The target was a phage head-tail adaptor from Bacillaceae.

Target sequence: MRLTKTVYLLGEGEEVLVGWNDFGEPIYETISTKIPIQCEIEPYSSKLAENRYGIIVDVQYRLFTKPDERLKLGEKIEYKDKNYTITGVMDFDRHYEVLIKKDDA

Starting minibinder sequence: SRLEGEIIAELLRRFAADPEMPKKSPADRFQIMVLAALEELRRRGAEGSYAELLERAYKTAVALLADWLRVMKARQ

This is the structural model for those sequences.
């Protein structure tokens, strides 16, 4: 299966050193992690999801990915600098089909 | 580990010489270092799933960023 697109699974973050204050004390920040996920992505709809999977969910895109346990309901995806939430994960033998809804701004 | 230490040493030399790294945000800098560490792990034949290698790359990048910051501070 050829996967030509990249989306990012957004994580909780890592605490990293970012510098020192005027008193020489270390400053740490939590930086959100972005996990690149190779995929194919296509427009999709709630009607198509109901017809194909028998589920009623909000969805604007369907992803095709390799199996990846980190892709779970409620996780956040970034695609083209916009945020989405996973509303469906269908685990097939050699791939996942993942439904994502666009988050409200 | 010895492999991660070698990668940090190599990437530290590369990034300490890069005039663009000090101009980047902390988040951009960290992400660049993560992807570089992942590529080095793959190039050097590290075994594991993509997820396992990425986890190692994150840990490596945390240490690399700290070392890079210390080098940059010492140059001030």

All structures and binding effects described here were computed, and none was measured.

The first design combined Y50->E, Y58->R and L65->N in the binder's third helix, and predicted binding was much stronger. Y50 had hydrogen-bonded to the backbone of target P36, whereas E50 lay against target R70. Y58 had touched target T33 and bonded to the K34 backbone; R58 instead formed a salt bridge with target E14. N65 exchanged leucine's contact with target V16 for a hydrogen bond to the L17 backbone. Polar side chains probably suited these charged groups and exposed backbone, although no single mutation could be credited. This became the running best.

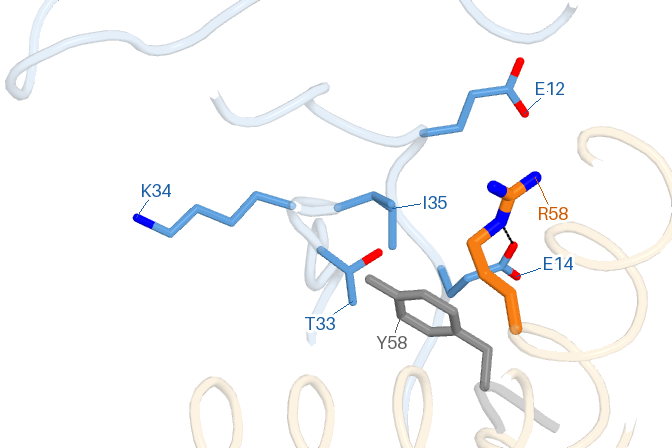
Y58->R near target E12, E14, T33, K34 and I35, with the old side chain gray, the new one orange and target residues blue. Only one of the repeated predictions is pictured each time, with dashes for its possible hydrogen bonds; a bond that most other predictions lack is treated as absent in the text.

With F30->Y and K73->R added, predicted binding was essentially unchanged. In the second helix, Y30 covered target E14, V16, I31 and T33 as phenylalanine had, while R73 kept lysine's contact with target W20. Both swaps preserved the general character of the side chain, and neither was kept.

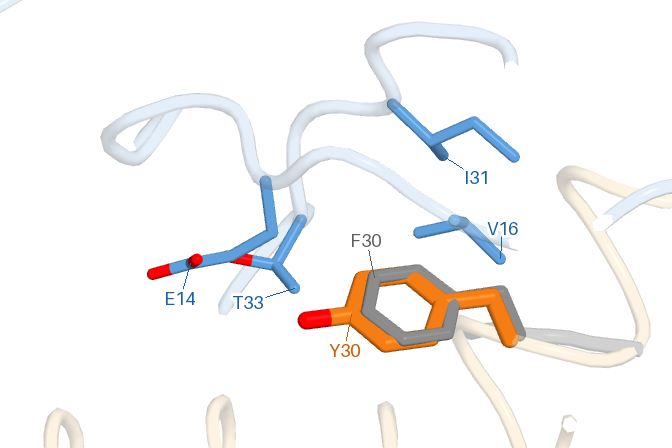
F30->Y beside target E14, V16, I31 and T33.

A design carrying E50->D, R58->L and N65->E scored far below the running best. It could not be placed reliably on the target, so its contacts were unknown. Chemistry suggested possible causes: leucine cannot form a salt bridge with target E14, aspartate has less reach toward target R70, and glutamate lacks the amide that had bonded to the target's L17 backbone.

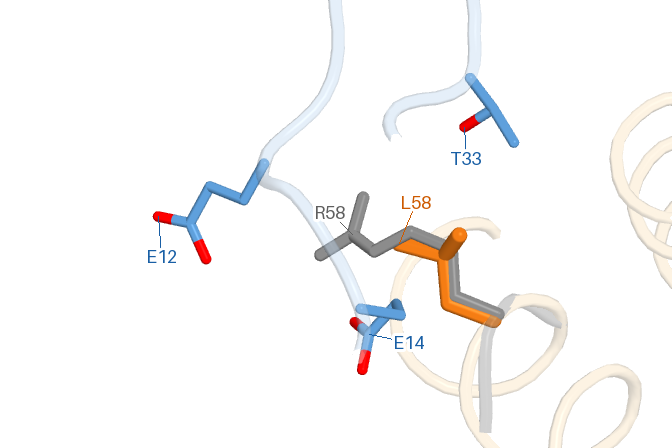
R58->L laid onto the earlier pose, with target E12, E14 and T33.

Mutating the binder's third helix with R70->G left predicted binding about the same. The arginine had rested against target W20, which glycine hardly reached, so that contact apparently contributed little. Arginine stayed.

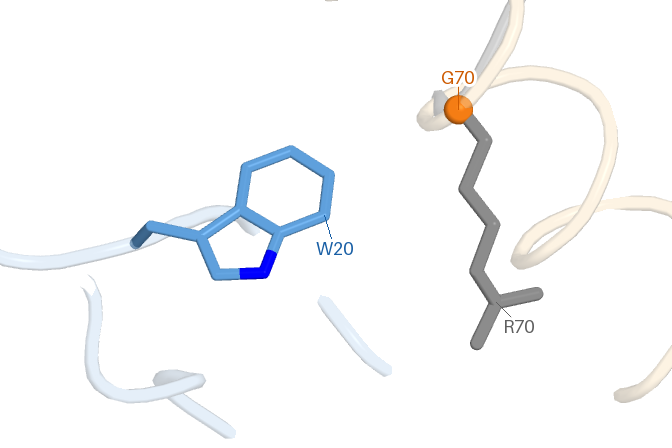
Binder R70->G next to target W20.

On its own, K73->R scored level with the running best and was set aside. Both side chains lay against target W20, and either long, positively charged residue seemed an adequate neighbor for the ring.

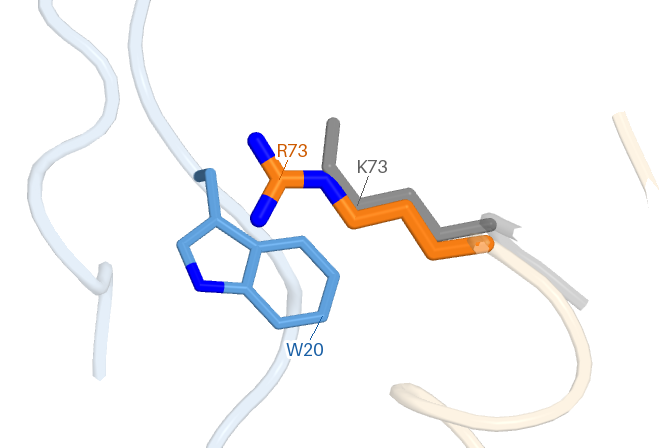
K73->R alongside target W20.

Next came N65->Q, with no appreciable change in predicted binding. The longer amide retained the hydrogen bond to the backbone of target L17 and also reached target V16, while binder A66 settled against L17. The extra contact brought no evident benefit, and N65 remained.

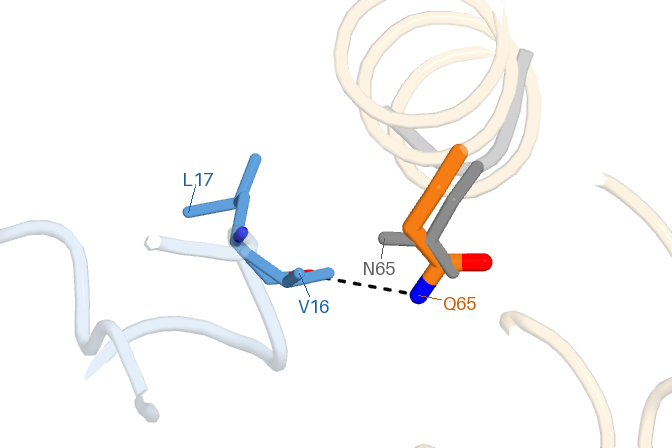
N65->Q with target V16 and L17.

The binder mutation R70->W gave a comparable predicted binder and was not kept. Tryptophan leaned on target W20 as arginine had. With glycine also tolerated, side-chain size seemed to matter little here.

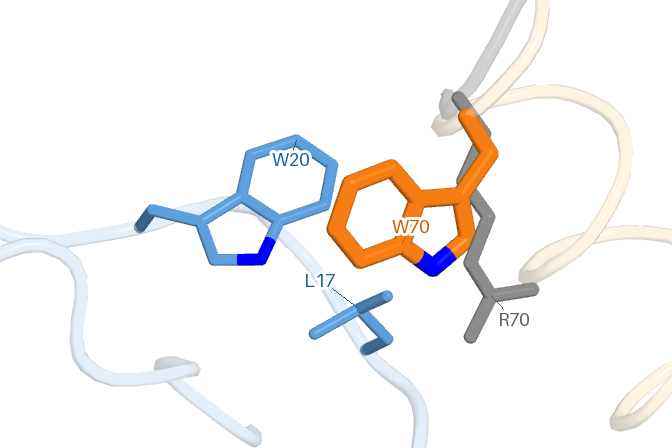
Binder R70->W near target L17 and W20.

The mutation Q31->R, in the second helix, made a far poorer predicted binder. Glutamine had sat against target T33 and K34 and hydrogen-bonded to the K34 backbone; with arginine, no dependable binding arrangement emerged. A longer, positive side chain may have fitted that backbone badly, especially beside a lysine. Because this mutation came alone, the loss could be assigned to position 31.

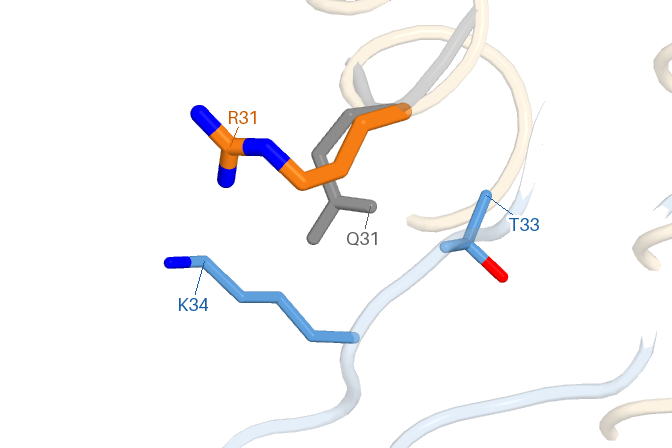
Q31->R superimposed on the earlier pose, near target T33 and K34.

Together, E50->F, R58->K and A66->L reduced predicted binding. F50 kept the contact with target R70 and added target I35. K58 touched target E14 and T33 and bonded to the E12 backbone, but lacked arginine's salt bridge. L66, like alanine, only grazed target L17. Binder V62 also lost target E14, and binder R70 lost target W20. The losses may have outweighed the new packing, but the mutations' effects could not be separated.

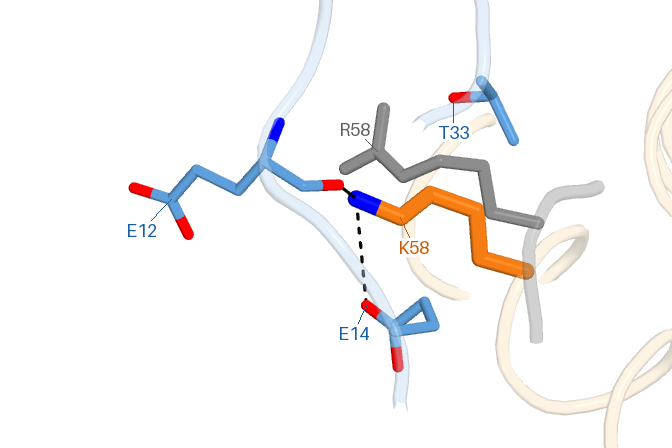
R58->K among target E12, E14 and T33.

When F30->Y, Q31->K and S49->H were combined, predicted binding was much weaker. The modelled complex was too uncertain to interpret. In the running best, the loop residue S49 had hydrogen-bonded to target E69, and Q31 to the target's K34 backbone. Since Y30 had been tolerated earlier and R31 had not, another positive residue at 31 was a reasonable suspect, though H49 could have contributed.

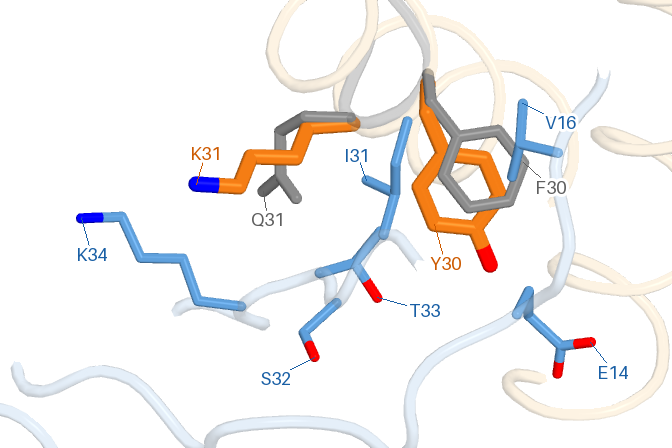
F30->Y and Q31->K placed on the earlier pose, with target E14, V16, I31, S32, T33 and K34.

With L54->E in the third helix, predicted binding improved. Glutamate preserved leucine's contact with target I35 and added a salt bridge to target R70. Its carbon stem apparently supplied enough packing while its tip paired with the nearby positive charge. This design became the running best.

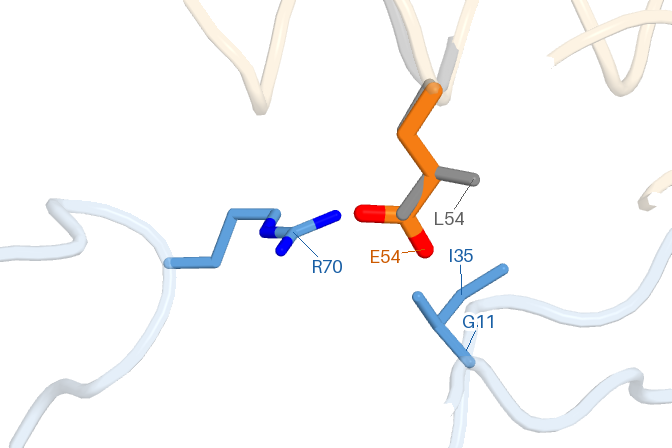
L54->E with target G11, I35 and R70.

The combination of E50->W, R58->K and L69->V scored far below that design. W50 still met target R70, but without a complementary charge. R58 had by then been salt-bridging both target E12 and E14, which K58 merely brushed, and binder K59 also lost contact with E14. V69 kept target L17 and W20 but no longer reached V18. The missing charge pairs were a plausible cause, though no mutation was isolated.

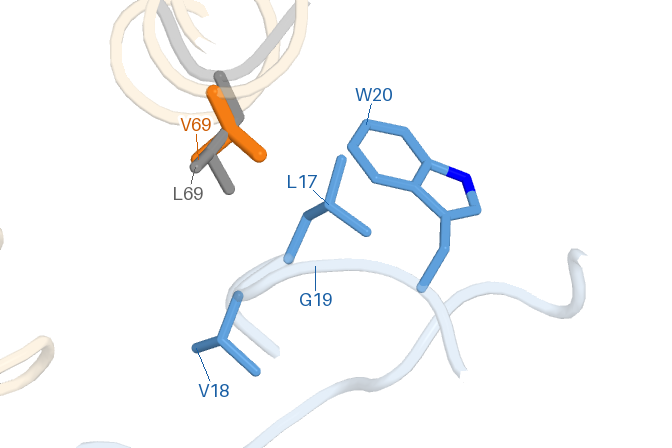
L69->V beside target L17, V18, G19 and W20.

Pairing E54->W with R58->K produced a better predicted binder. W54 gave up the salt bridge to target R70 but spread across target K34, I35 and P36, a stretch of strand that probably suited a broad ring. K58 held a salt bridge to target E14, though not to E12. Binder V34, S49 and K59 lost their contacts with target T33, E69 and E14, respectively. Lysine at 58 had appeared in two poorer designs, both lacking its salt bridge, so its value seemed to depend on its surroundings. Both mutations entered the running best.

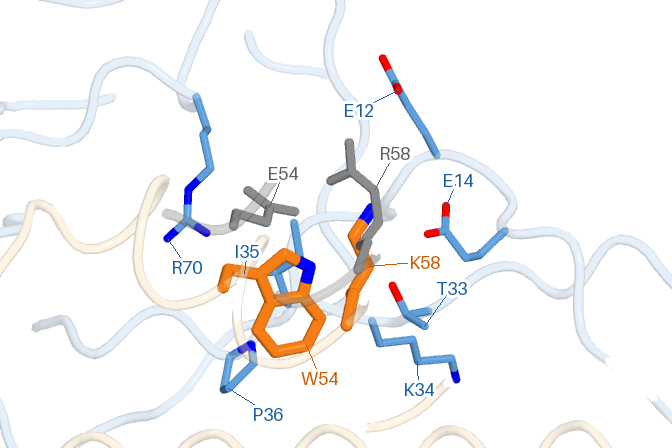
E54->W and R58->K with target E12, E14, T33, K34, I35, P36 and R70.

After L69->S, predicted binding was about unchanged, and leucine was retained. Serine stayed against target L17 and W20 while losing V18. That contact therefore looked dispensable, which suggested that its loss had not been the main problem in the earlier V69 design.

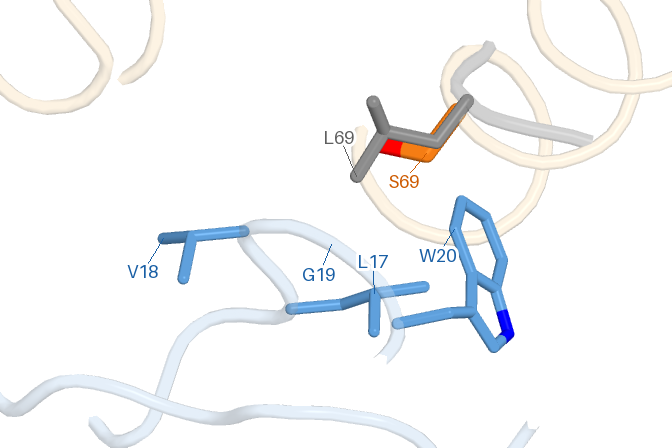
L69->S near target L17, V18, G19 and W20.

Introducing F30->W, K58->A and R70->M greatly reduced predicted binding, and no trustworthy placement was found. Alanine could not replace lysine's salt bridge to target E14, and tryptophan may have been too bulky for the patch of target E14, V16, I31 and T33 that F30 had covered. Binder position 70, having accepted very different residues, was the least likely cause.

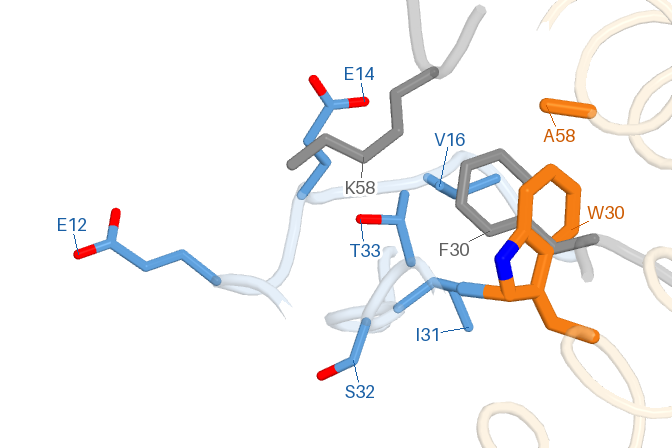
F30->W and K58->A with target E12, E14, V16, I31, S32 and T33.

A design with A51->Q, W54->L and K58->E was a much poorer predicted binder, and its position on the target was unresolved. Previously, A51 had touched target R70, W54 had covered target K34 through P36, and K58 had paired with target E14. Glutamate at 58 would be expected to repel E14, and leucine offers less surface than tryptophan, but neither explanation could be confirmed.

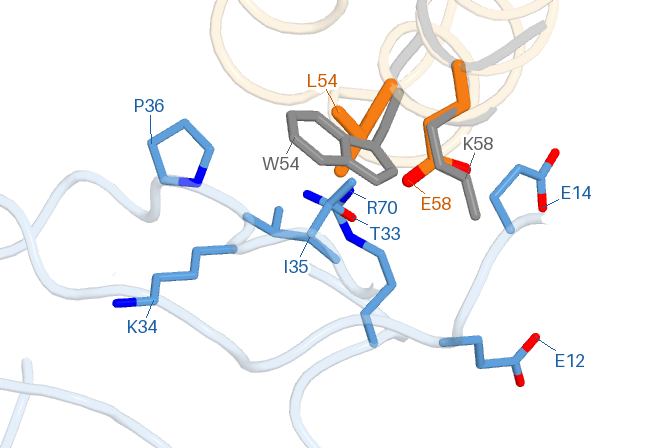
W54->L and K58->E overlaid on the earlier pose, near target E12, E14, K34, I35 and P36.

Predicted binding with A51->D, W54->M and L69->F was far weaker. D51 traded alanine's contact with target R70 for a salt bridge to target K72, and F69 touched the same residues as leucine. M54, however, reached only target I35. Binder V34 regained target T33, but K58 lost its salt bridge and binder R70 left target W20. The new charge pair apparently did not make up for these losses.

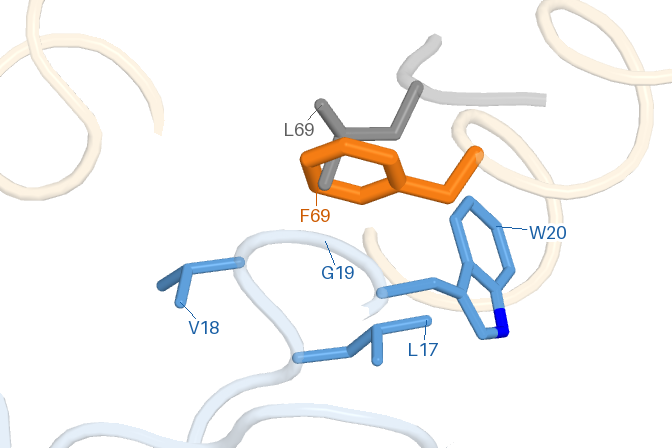
L69->F against target L17, V18, G19 and W20.

The design with Q31->N and E47->R scored far below the running best. Neither residue at loop position 47 made a lasting target contact. The shorter N31 still bonded to the backbone of target K34, added a bond to that of S32, and lay against T33 instead of K34. Binder K58 gained target T33, while W54 lost target K34 and P36. The shorter amide may have shifted the binder at the expense of the tryptophan's packing, although R47 could not be excluded.

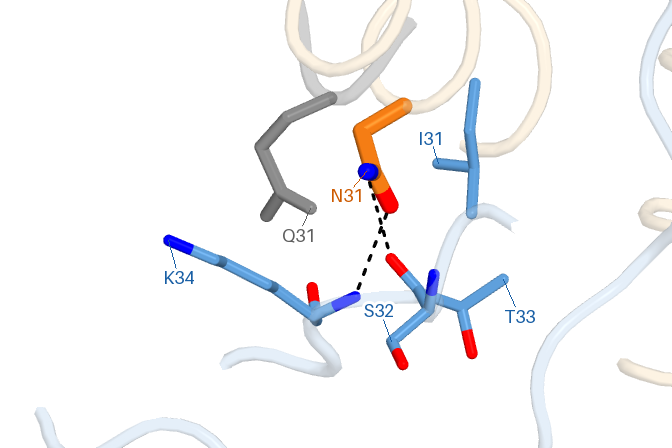
Q31->N with target I31, S32, T33 and K34.

Combining E55->K with N65->A reduced predicted binding. Position 55 had no consistent target contact before or after. A65 lost the hydrogen bond to the target's L17 backbone and only skimmed V16, while binder A66 moved against L17. The lost bond was the likelier explanation, though the charge reversal at 55 could also have mattered.

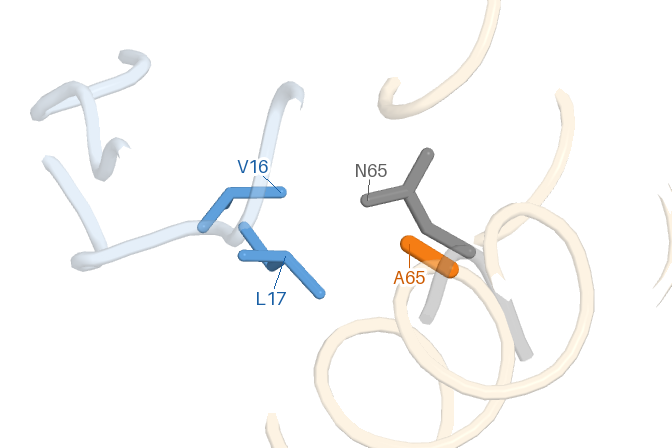
N65->A beside target V16 and L17.

The best design overall was the one that added E54->W and R58->K. It differed from the start by Y50->E, L54->W, Y58->K and L65->N, and its predicted binding was much stronger, with a confidently modelled interface.

Final minibinder sequence: SRLEGEIIAELLRRFAADPEMPKKSPADRFQIMVLAALEELRRRGAEGSEAELWERAKKTAVALNADWLRVMKARQ

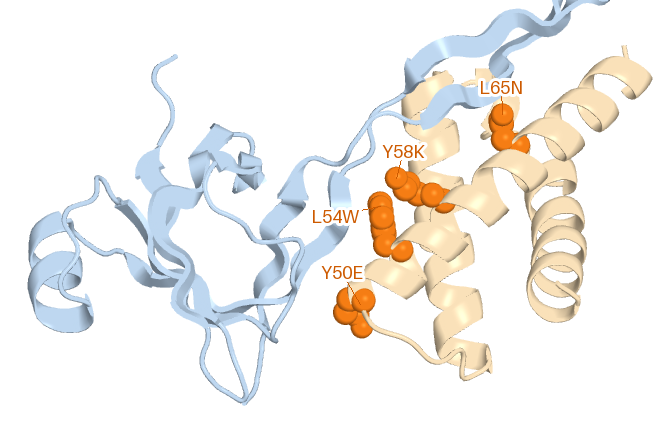
The final complex, with the target pale blue, the binder pale orange and side chains that differ from the start as orange spheres.

Against this target, the predictions favored a binder whose second and third helices combined backbone hydrogen bonds, aromatic packing and a charge pair. They preferred glutamine at 31 for the backbone of target K34, and asparagine or glutamine at 65 for that of target L17. They favored phenylalanine or tyrosine at 30 over target V16 and I31, and tryptophan at 54 across target K34 through P36, with glutamate an alternative that reached target R70. At 58, lysine or arginine was favored when it formed a salt bridge with target E14. Binder positions 69, 70 and 73, around target W20, tolerated the single mutations tried. The predictions argued against a positive residue at 31 and, on the less direct evidence of combined mutations, against a shorter amide there, an uncharged or acidic residue at 58, or loss of the amide at 65.